Replacements in a minibinder against Dietzia Lsr2

The binder covers a largely acidic surface of loop, strand and helix on the histone-like nucleoid-structuring protein Lsr2 from Dietzia. It is an 83-residue minibinder with three helices. All structures and binding outcomes here are computer predictions from a model's assessment of the interface, not measurements.

Target sequence: MAEQRIEIVRYTDDLTGDELAEGDHERIRFTFDGKARVIDLSADNAQAFRDDLARWMDASRPEGRKRATVSRPKRDTATIRAWAQDNGYEVSDRGRIPAHVEDAFDSAQ

Starting binder sequence: SMAMIMALKRETVRIANRMFGLLDDLVKKNPGNEDAERVYRLRTKAANSKLERAARATSEADARQVLRVMQRLHRSLLRIVAQ

Predicted structure:
Amino acid sequence: MAEQRIEIVRYTDDLTGDELAEGDHERIRFTFDGKARVIDLSADNAQAFRDDLARWMDASRPEGRKRATVSRPKRDTATIRAWAQDNGYEVSDRGRIPAHVEDAFDSAQ
Amino acid sequence: SMAMIMALKRETVRIANRMFGLLDDLVKKNPGNEDAERVYRLRTKAANSKLERAARATSEADARQVLRVMQRLHRSLLRIVAQ
Repeated sequence: MAEQRIEIVRYTDDLTGDELAEGDHERIRFTFDGKARVIDLSADNAQAFRDDLARWMDASRPEGRKRATVSRPKRDTATIRAWAQDNGYEVSDRGRIPAHVEDAFDSAQ
Repeated sequence: SMAMIMALKRETVRIANRMFGLLDDLVKKNPGNEDAERVYRLRTKAANSKLERAARATSEADARQVLRVMQRLHRSLLRIVAQ
């Protein structure tokens, strides 16, 4: 008689090492000091993480659209379109350049 | 409102009780199966933790958040028992 197979997705809380049920798992992505981070946590620990950050979030202010626009000089769409073609992005011959292509161009500078 | 908070807590408890029944059935139908025992242990622990959070909730937002997590746990368990 064949044994019944029970397929389980397994998660681990990065803070405690505890195994987590799928429904109890939360993933938080954040940037701190310019470094992109990801952490896997139980729902309880995810809420504790948010609570610990609350006074800092309340004291700080939202940053504007600085990454894509602060470092971007005024530039010719033909230059971006030529770069996109050289780097395998699909772009039209005319019209607006898609935001993801502009972001890729800015990131490559 | 207090009435909404209590309604959310009651729903959280109702879902937890359904999950405990499903977990009991899973272990009964799979005697000695290590995966079933792991599911039982982990899911019982998670559900009890959320019941404790629900008991402590003093705002509608907190009670609703706990209910959402319990609903996720329930949906995840239903997928397991449907295998």

Each mutant is made from the running best, initially the starting binder, and compared with it. Residues belong to the binder unless marked as the target's.

1. The first mutant combines K29R, Y40K, S49A and S76N. Lys29 and Tyr40 make no stable contact, while Ser49 and Ser76 hydrogen-bond to target Asp44 and Glu22, respectively. Predicted binding is essentially unchanged, and the starting binder is retained. Ala49 only grazes target Asp44, and Asn76 rests against target Glu22, suggesting that neither serine's hydrogen bond is essential.

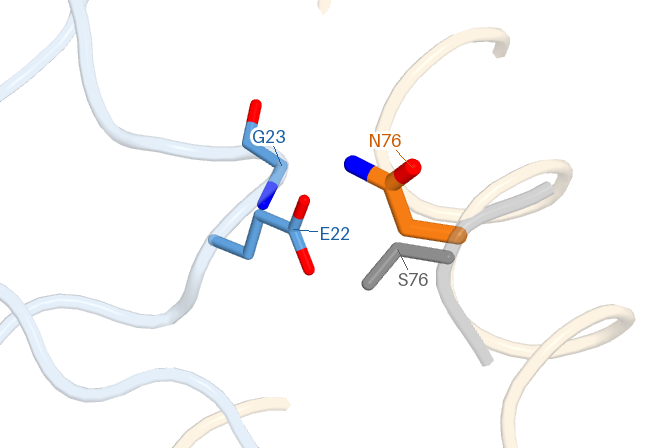
S76N beside target Glu22 and Gly23, with the old side chain gray, the new one orange and target residues blue. Here and below, any dashes link polar atoms that lie close in one sampled model; the text follows the consensus of the predictions, so the two can differ.

2. R53Y replaces a helix 2 arginine that lies against target Asp44 and forms a salt bridge with it. The mutant is expected to be a weaker binder. It cannot be placed reliably on the target, plausibly because neutral tyrosine cannot preserve the charge pair.

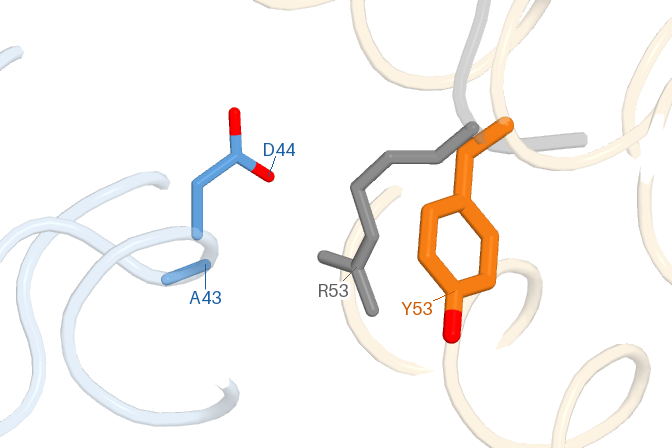
R53Y with target Ala43 and Asp44.

3. K45Q, S49G, K50M and R72E come together. Lys45 grazes target Asp18, Ser49 hydrogen-bonds to target Asp44, and Lys50 forms salt bridges with target Asp24 and Asp44. Arg72 pairs with target Glu26 and hydrogen-bonds to the target Gly23 backbone. The calculation strongly disfavors this set. No dependable binding geometry emerges; losing positive charge opposite acidic residues is a likely cause.

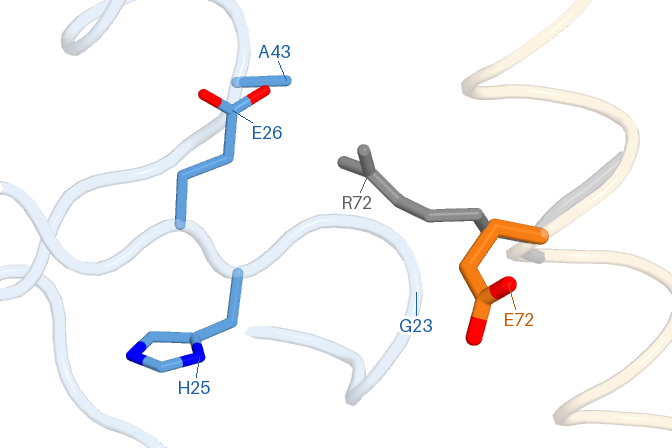
R72E overlaid on the earlier pose, near target Gly23, His25 and Glu26.

4. D35N alters a helix 2 aspartate lying against target Ile6 and Ile8, and Q65R a helix 3 glutamine hydrogen-bonded to target Gln47. The mutant is predicted to bind more tightly and becomes the running best. Asn35 keeps the packing and adds a hydrogen bond to the target Ile6 backbone, while Arg65 both bonds to and packs against target Gln47. Elsewhere, Asn30 reaches target Ile6, Arg38 takes over from Val39 at target Ile8, and Ser76 trades its hydrogen bond to target Glu22 for packing. The amide's ability to donate a hydrogen bond may help, as may the more positive net charge.

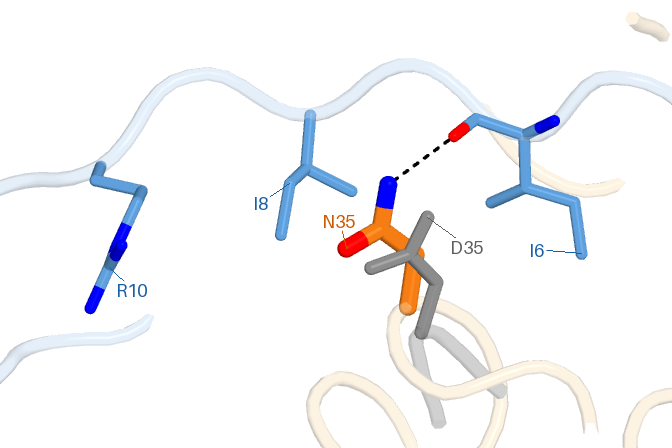
D35N with target Ile6, Ile8 and Arg10.

5. L73F enlarges a helix 3 leucine that sits against target Gly23 and Asp24. The replacement is computed to be highly unfavorable. Phe73 touches the same residues, but Arg53, Arg72 and Ser76 lose their packing against target Asp44, Gly23 and Glu22, respectively. The ring may be too bulky to let its neighbors settle.

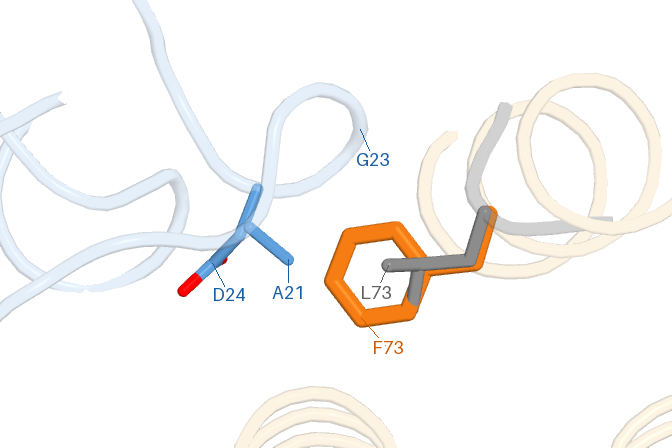
L73F with target Ala21, Gly23 and Asp24.

6. L73S puts a small polar residue in place of the same leucine, opposite target Gly23 and Asp24. This mutant is predicted to bind much more weakly. Its placement is uncertain, and serine probably offers too little nonpolar surface to fill the space.

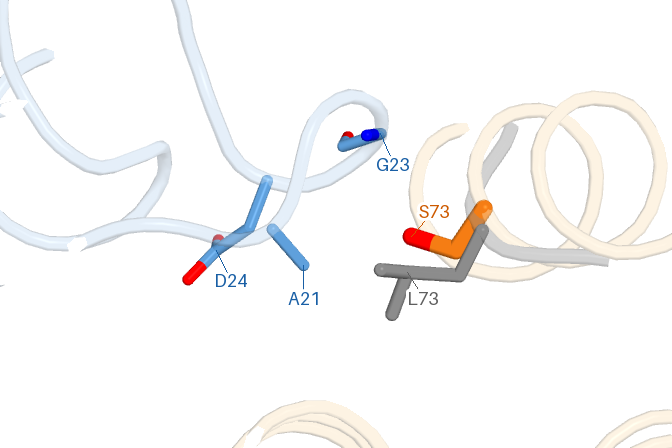
L73S overlaid on the earlier pose, near target Ala21, Gly23 and Asp24.

7. L73A shortens that leucine, while Q83K changes the terminal glutamine, which touches target Ile6 and Glu7 and hydrogen-bonds to the latter's backbone. A far weaker binder is expected. The contacts cannot be assigned. Lost leucine packing would agree with the serine result, although Q83K may contribute.

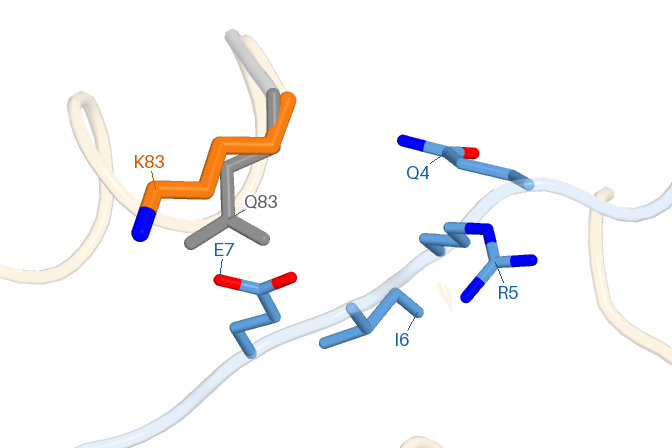
Q83K overlaid on the earlier pose, near target Ile6 and Glu7.

8. R43H replaces a helix 2 arginine resting on target Ala21. The calculation favors the mutant, and His43 joins Asn35 and Arg65 in the running best. Histidine keeps the contact and Leu42 now also meets target Ala21, while Ser76 loses its packing against target Glu22. A more compact side chain may fit better beside this small nonpolar residue.

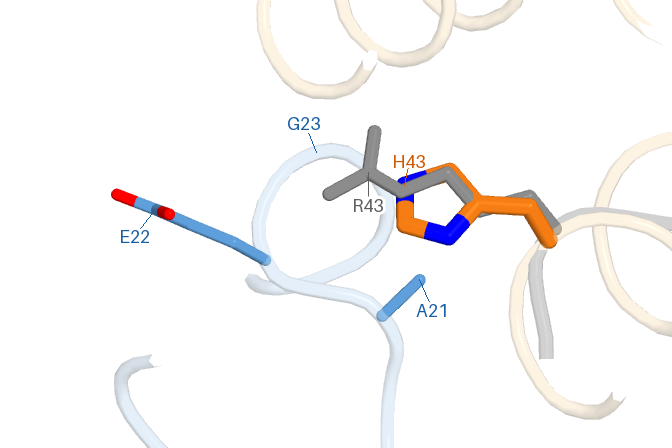
R43H with target Ala21, Glu22 and Gly23.

9. R72E, now alone, reverses the charge of the helix 3 arginine that pairs with target Glu26 and bonds to the target Gly23 backbone. It is computed to be very unfavorable. No trustworthy complex results, presumably because glutamate cannot donate that hydrogen bond and would repel target Glu26.

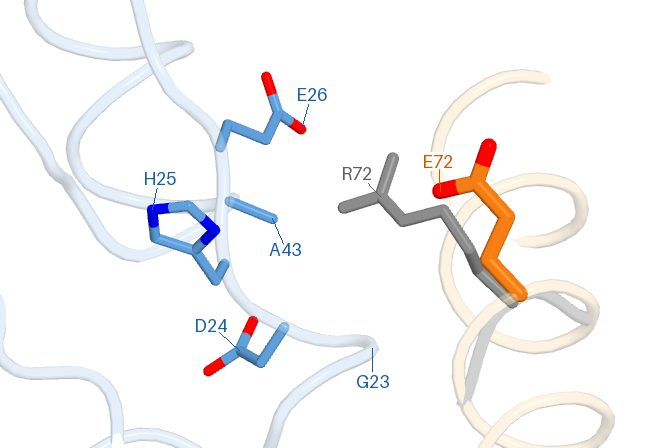
R72E overlaid on the earlier pose, near target Gly23, Asp24 and Glu26.

10. This mutant carries L26I, A36K, K45Y and K50R. Leu26 packs against target Ile6, which Ala36 only brushes; Lys45 grazes target Asp18, and Lys50 bridges target Asp24 and Asp44. Binding is predicted to be far weaker. The bound arrangement is unresolved, and no single replacement can be blamed. Since K50R conserves charge, any harm at that position would probably come from shape.

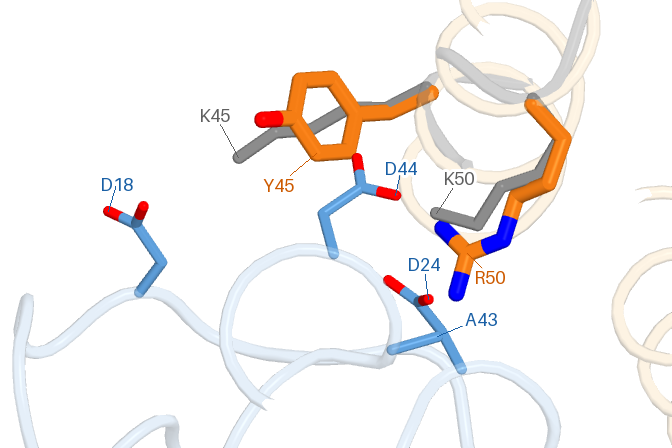
K50R and K45Y overlaid on the earlier pose, near target Asp18, Asp24 and Asp44.

11. S49R lengthens the helix 2 serine that hydrogen-bonds to target Asp44. The calculation shows no clear preference, so the running best stands. Arg49 lies against target Asp44, but Lys50 loses its salt bridge to target Asp24, perhaps cancelling any benefit from the added charge.

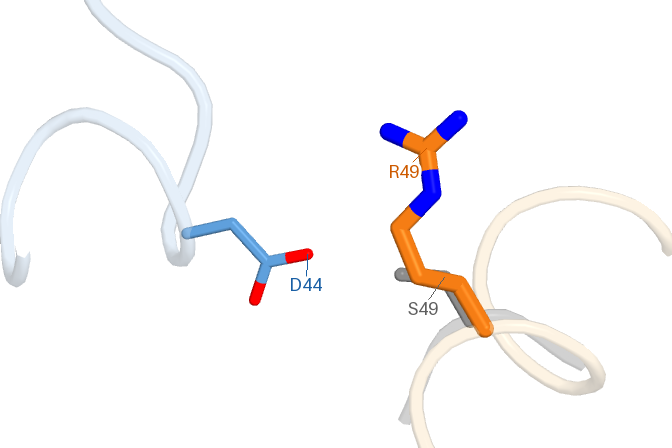
S49R with target Asp44.

12. K45N and Q83R replace the lysine grazing target Asp18 and the glutamine contacting target Ile6 and Glu7. The pair is disfavored by the calculation. Asn45 has no lasting contact, and Arg83 keeps the hydrogen bond to the target Glu7 backbone but loses the packing. Either loss could be responsible.

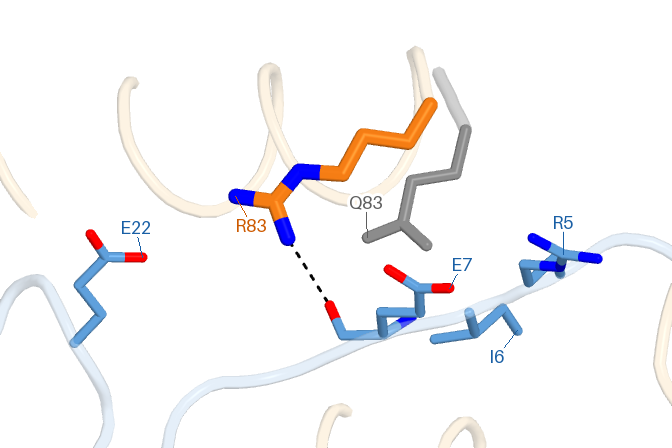
Q83R with target Arg5, Ile6, Glu7 and Glu22.

13. N33D, L42I, R65K and Q83K are combined. Asn33 brushes target Ile6, Leu42 covers target Glu19 and Ala21, Arg65 meets target Gln47, and Gln83 engages target Ile6 and Glu7. The mutant is expected to be a much weaker binder. Without a reliable model of its complex, the contacts offer no explanation.

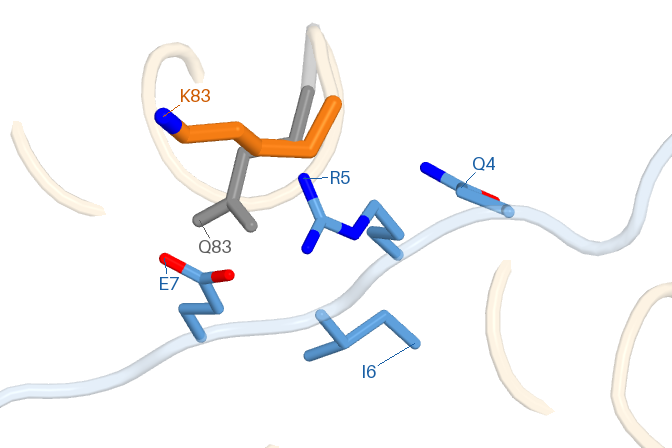
Q83K overlaid on the earlier pose, near target Gln4, Arg5, Ile6 and Glu7.

14. The replacements here are N30D, A46L, L73I and V81T. Asn30 and the Val81 backbone hydrogen-bond to target Gln4, and Asn30 also touches target Ile6. Ala46 sits against target Asp24, and Leu73 against target Gly23 and Asp24. The combination is computed to be strongly unfavorable. Its position on the target is undefined. Crowding around target Asp24 is one possibility, and the added negative charge another.

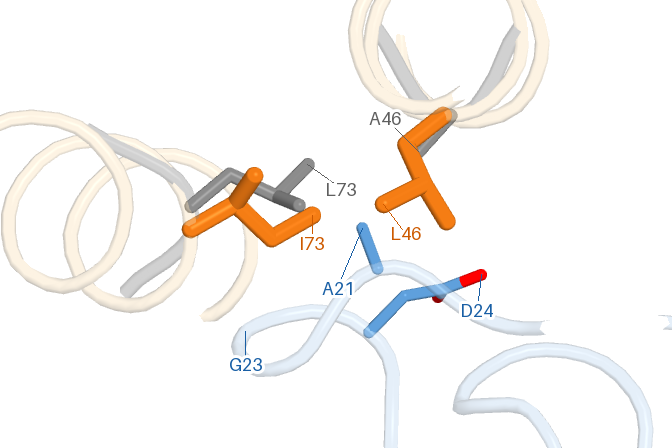
L73I and A46L overlaid on the earlier pose, near target Ala21, Gly23 and Asp24.

15. V69E introduces a carboxylate where a helix 3 valine contacts target Ala43. The mutant is predicted to bind far more weakly. It finds no well-defined binding mode, possibly because the nearby target Asp24, Glu26 and Asp44 repel the new charge.

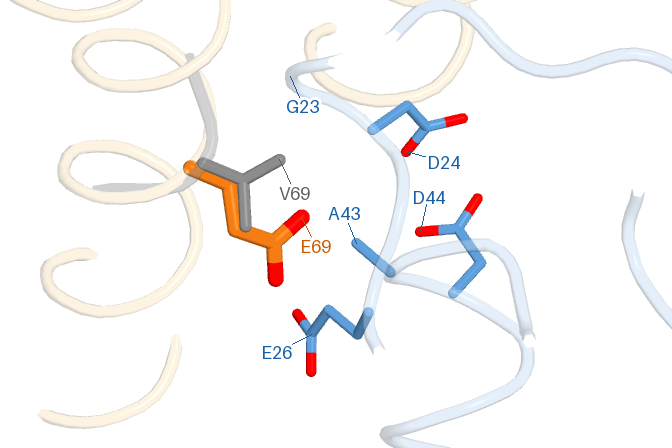
V69E overlaid on the earlier pose, near target Asp24, Glu26, Ala43 and Asp44.

16. L23A, N30Y, V66I and V69Q are made together. Leu23 and Val66 lack persistent contacts, Asn30 bonds to target Gln4 and touches target Ile6, and Val69 meets target Ala43. A stronger binder is expected, and all of these replacements enter the running best. Tyr30 lies against target Gln4 and Ile6, Gln69 stays on target Ala43, and Ala23 and Ile66 remain without stable contacts. Lys45 gains a salt bridge to target Asp18, and Ser76 a hydrogen bond to the target Gly23 backbone; Val81 loses its bond to target Gln4, and Gln83 its packing against target Ile6. The broad tyrosine ring may help, though its effect is not isolated. The acceptance of glutamine suggests that glutamate's problem at position 69 is charge rather than size.

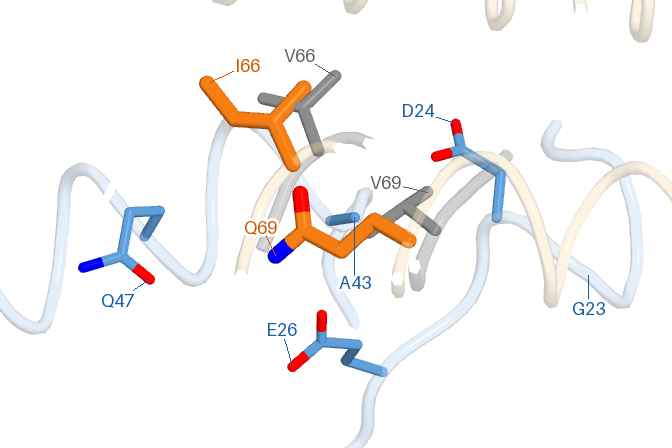
V69Q and V66I with target Asp24, Glu26, Ala43 and Gln47.

17. This mutant combines Y30V, L42Y, R53H and Q83E. Tyr30 contacts target Gln4 and Ile6, Leu42 covers target Glu19 and Ala21, Arg53 pairs with target Asp44, and Gln83 bonds to the target Glu7 backbone. The set is heavily disfavored by the calculation. Its new contacts are uncertain. Losing the Arg53 salt bridge would echo R53Y, but the other replacements may also matter.

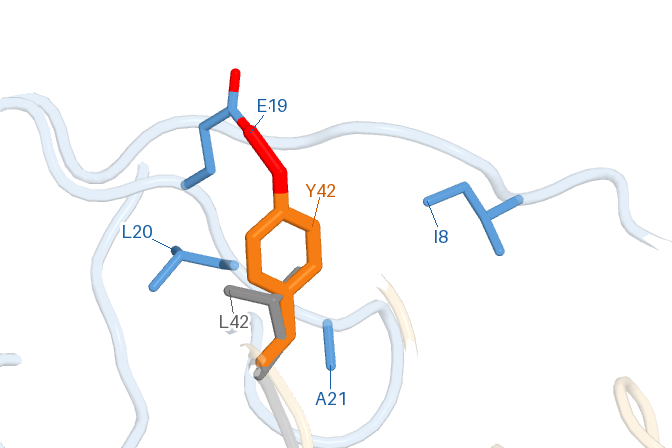
L42Y with target Ile8, Glu19, Leu20 and Ala21.

The overall best is mutant 16, which carries L23A, N30Y, D35N, R43H, Q65R, V66I and V69Q. It is predicted to bind far more tightly than the starting binder, and its interface is modelled with confidence.

Final binder sequence: SMAMIMALKRETVRIANRMFGLADDLVKKYPGNENAERVYRLHTKAANSKLERAARATSEADARRILRQMQRLHRSLLRIVAQ

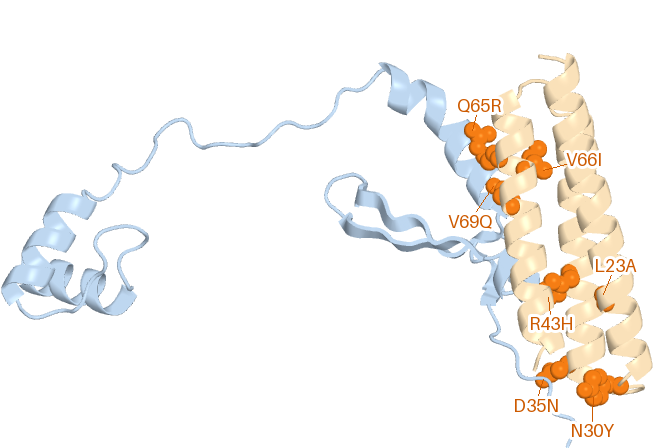
The final complex, with the target pale blue, the binder pale orange and side chains that differ from the start as orange spheres.

The predictions favor a binder that meets this target's carboxylates with basic side chains: Arg72 at target Glu26, Arg53 at target Asp44 and, on less direct evidence, Lys50 at target Asp24 and Asp44. Arg38 and Arg41 extend the pattern to target Glu19, and Lys45 to target Asp18. Close packing also appears important, with leucine preferred at position 73 and histidine at 43, alongside Leu42 and Ala46. Leu26, Tyr30, Asn35 and Gln83 hold the target's N-terminal segment through packing and hydrogen bonds to its backbone, while neutral Gln69 and long Arg65 cover target Ala43 and Gln47. Positions 49 and 76 seem more tolerant. The predictions argue against acidic residues at 69 or 72, a much larger or smaller side chain at 73, and loss of the positive charge at 53.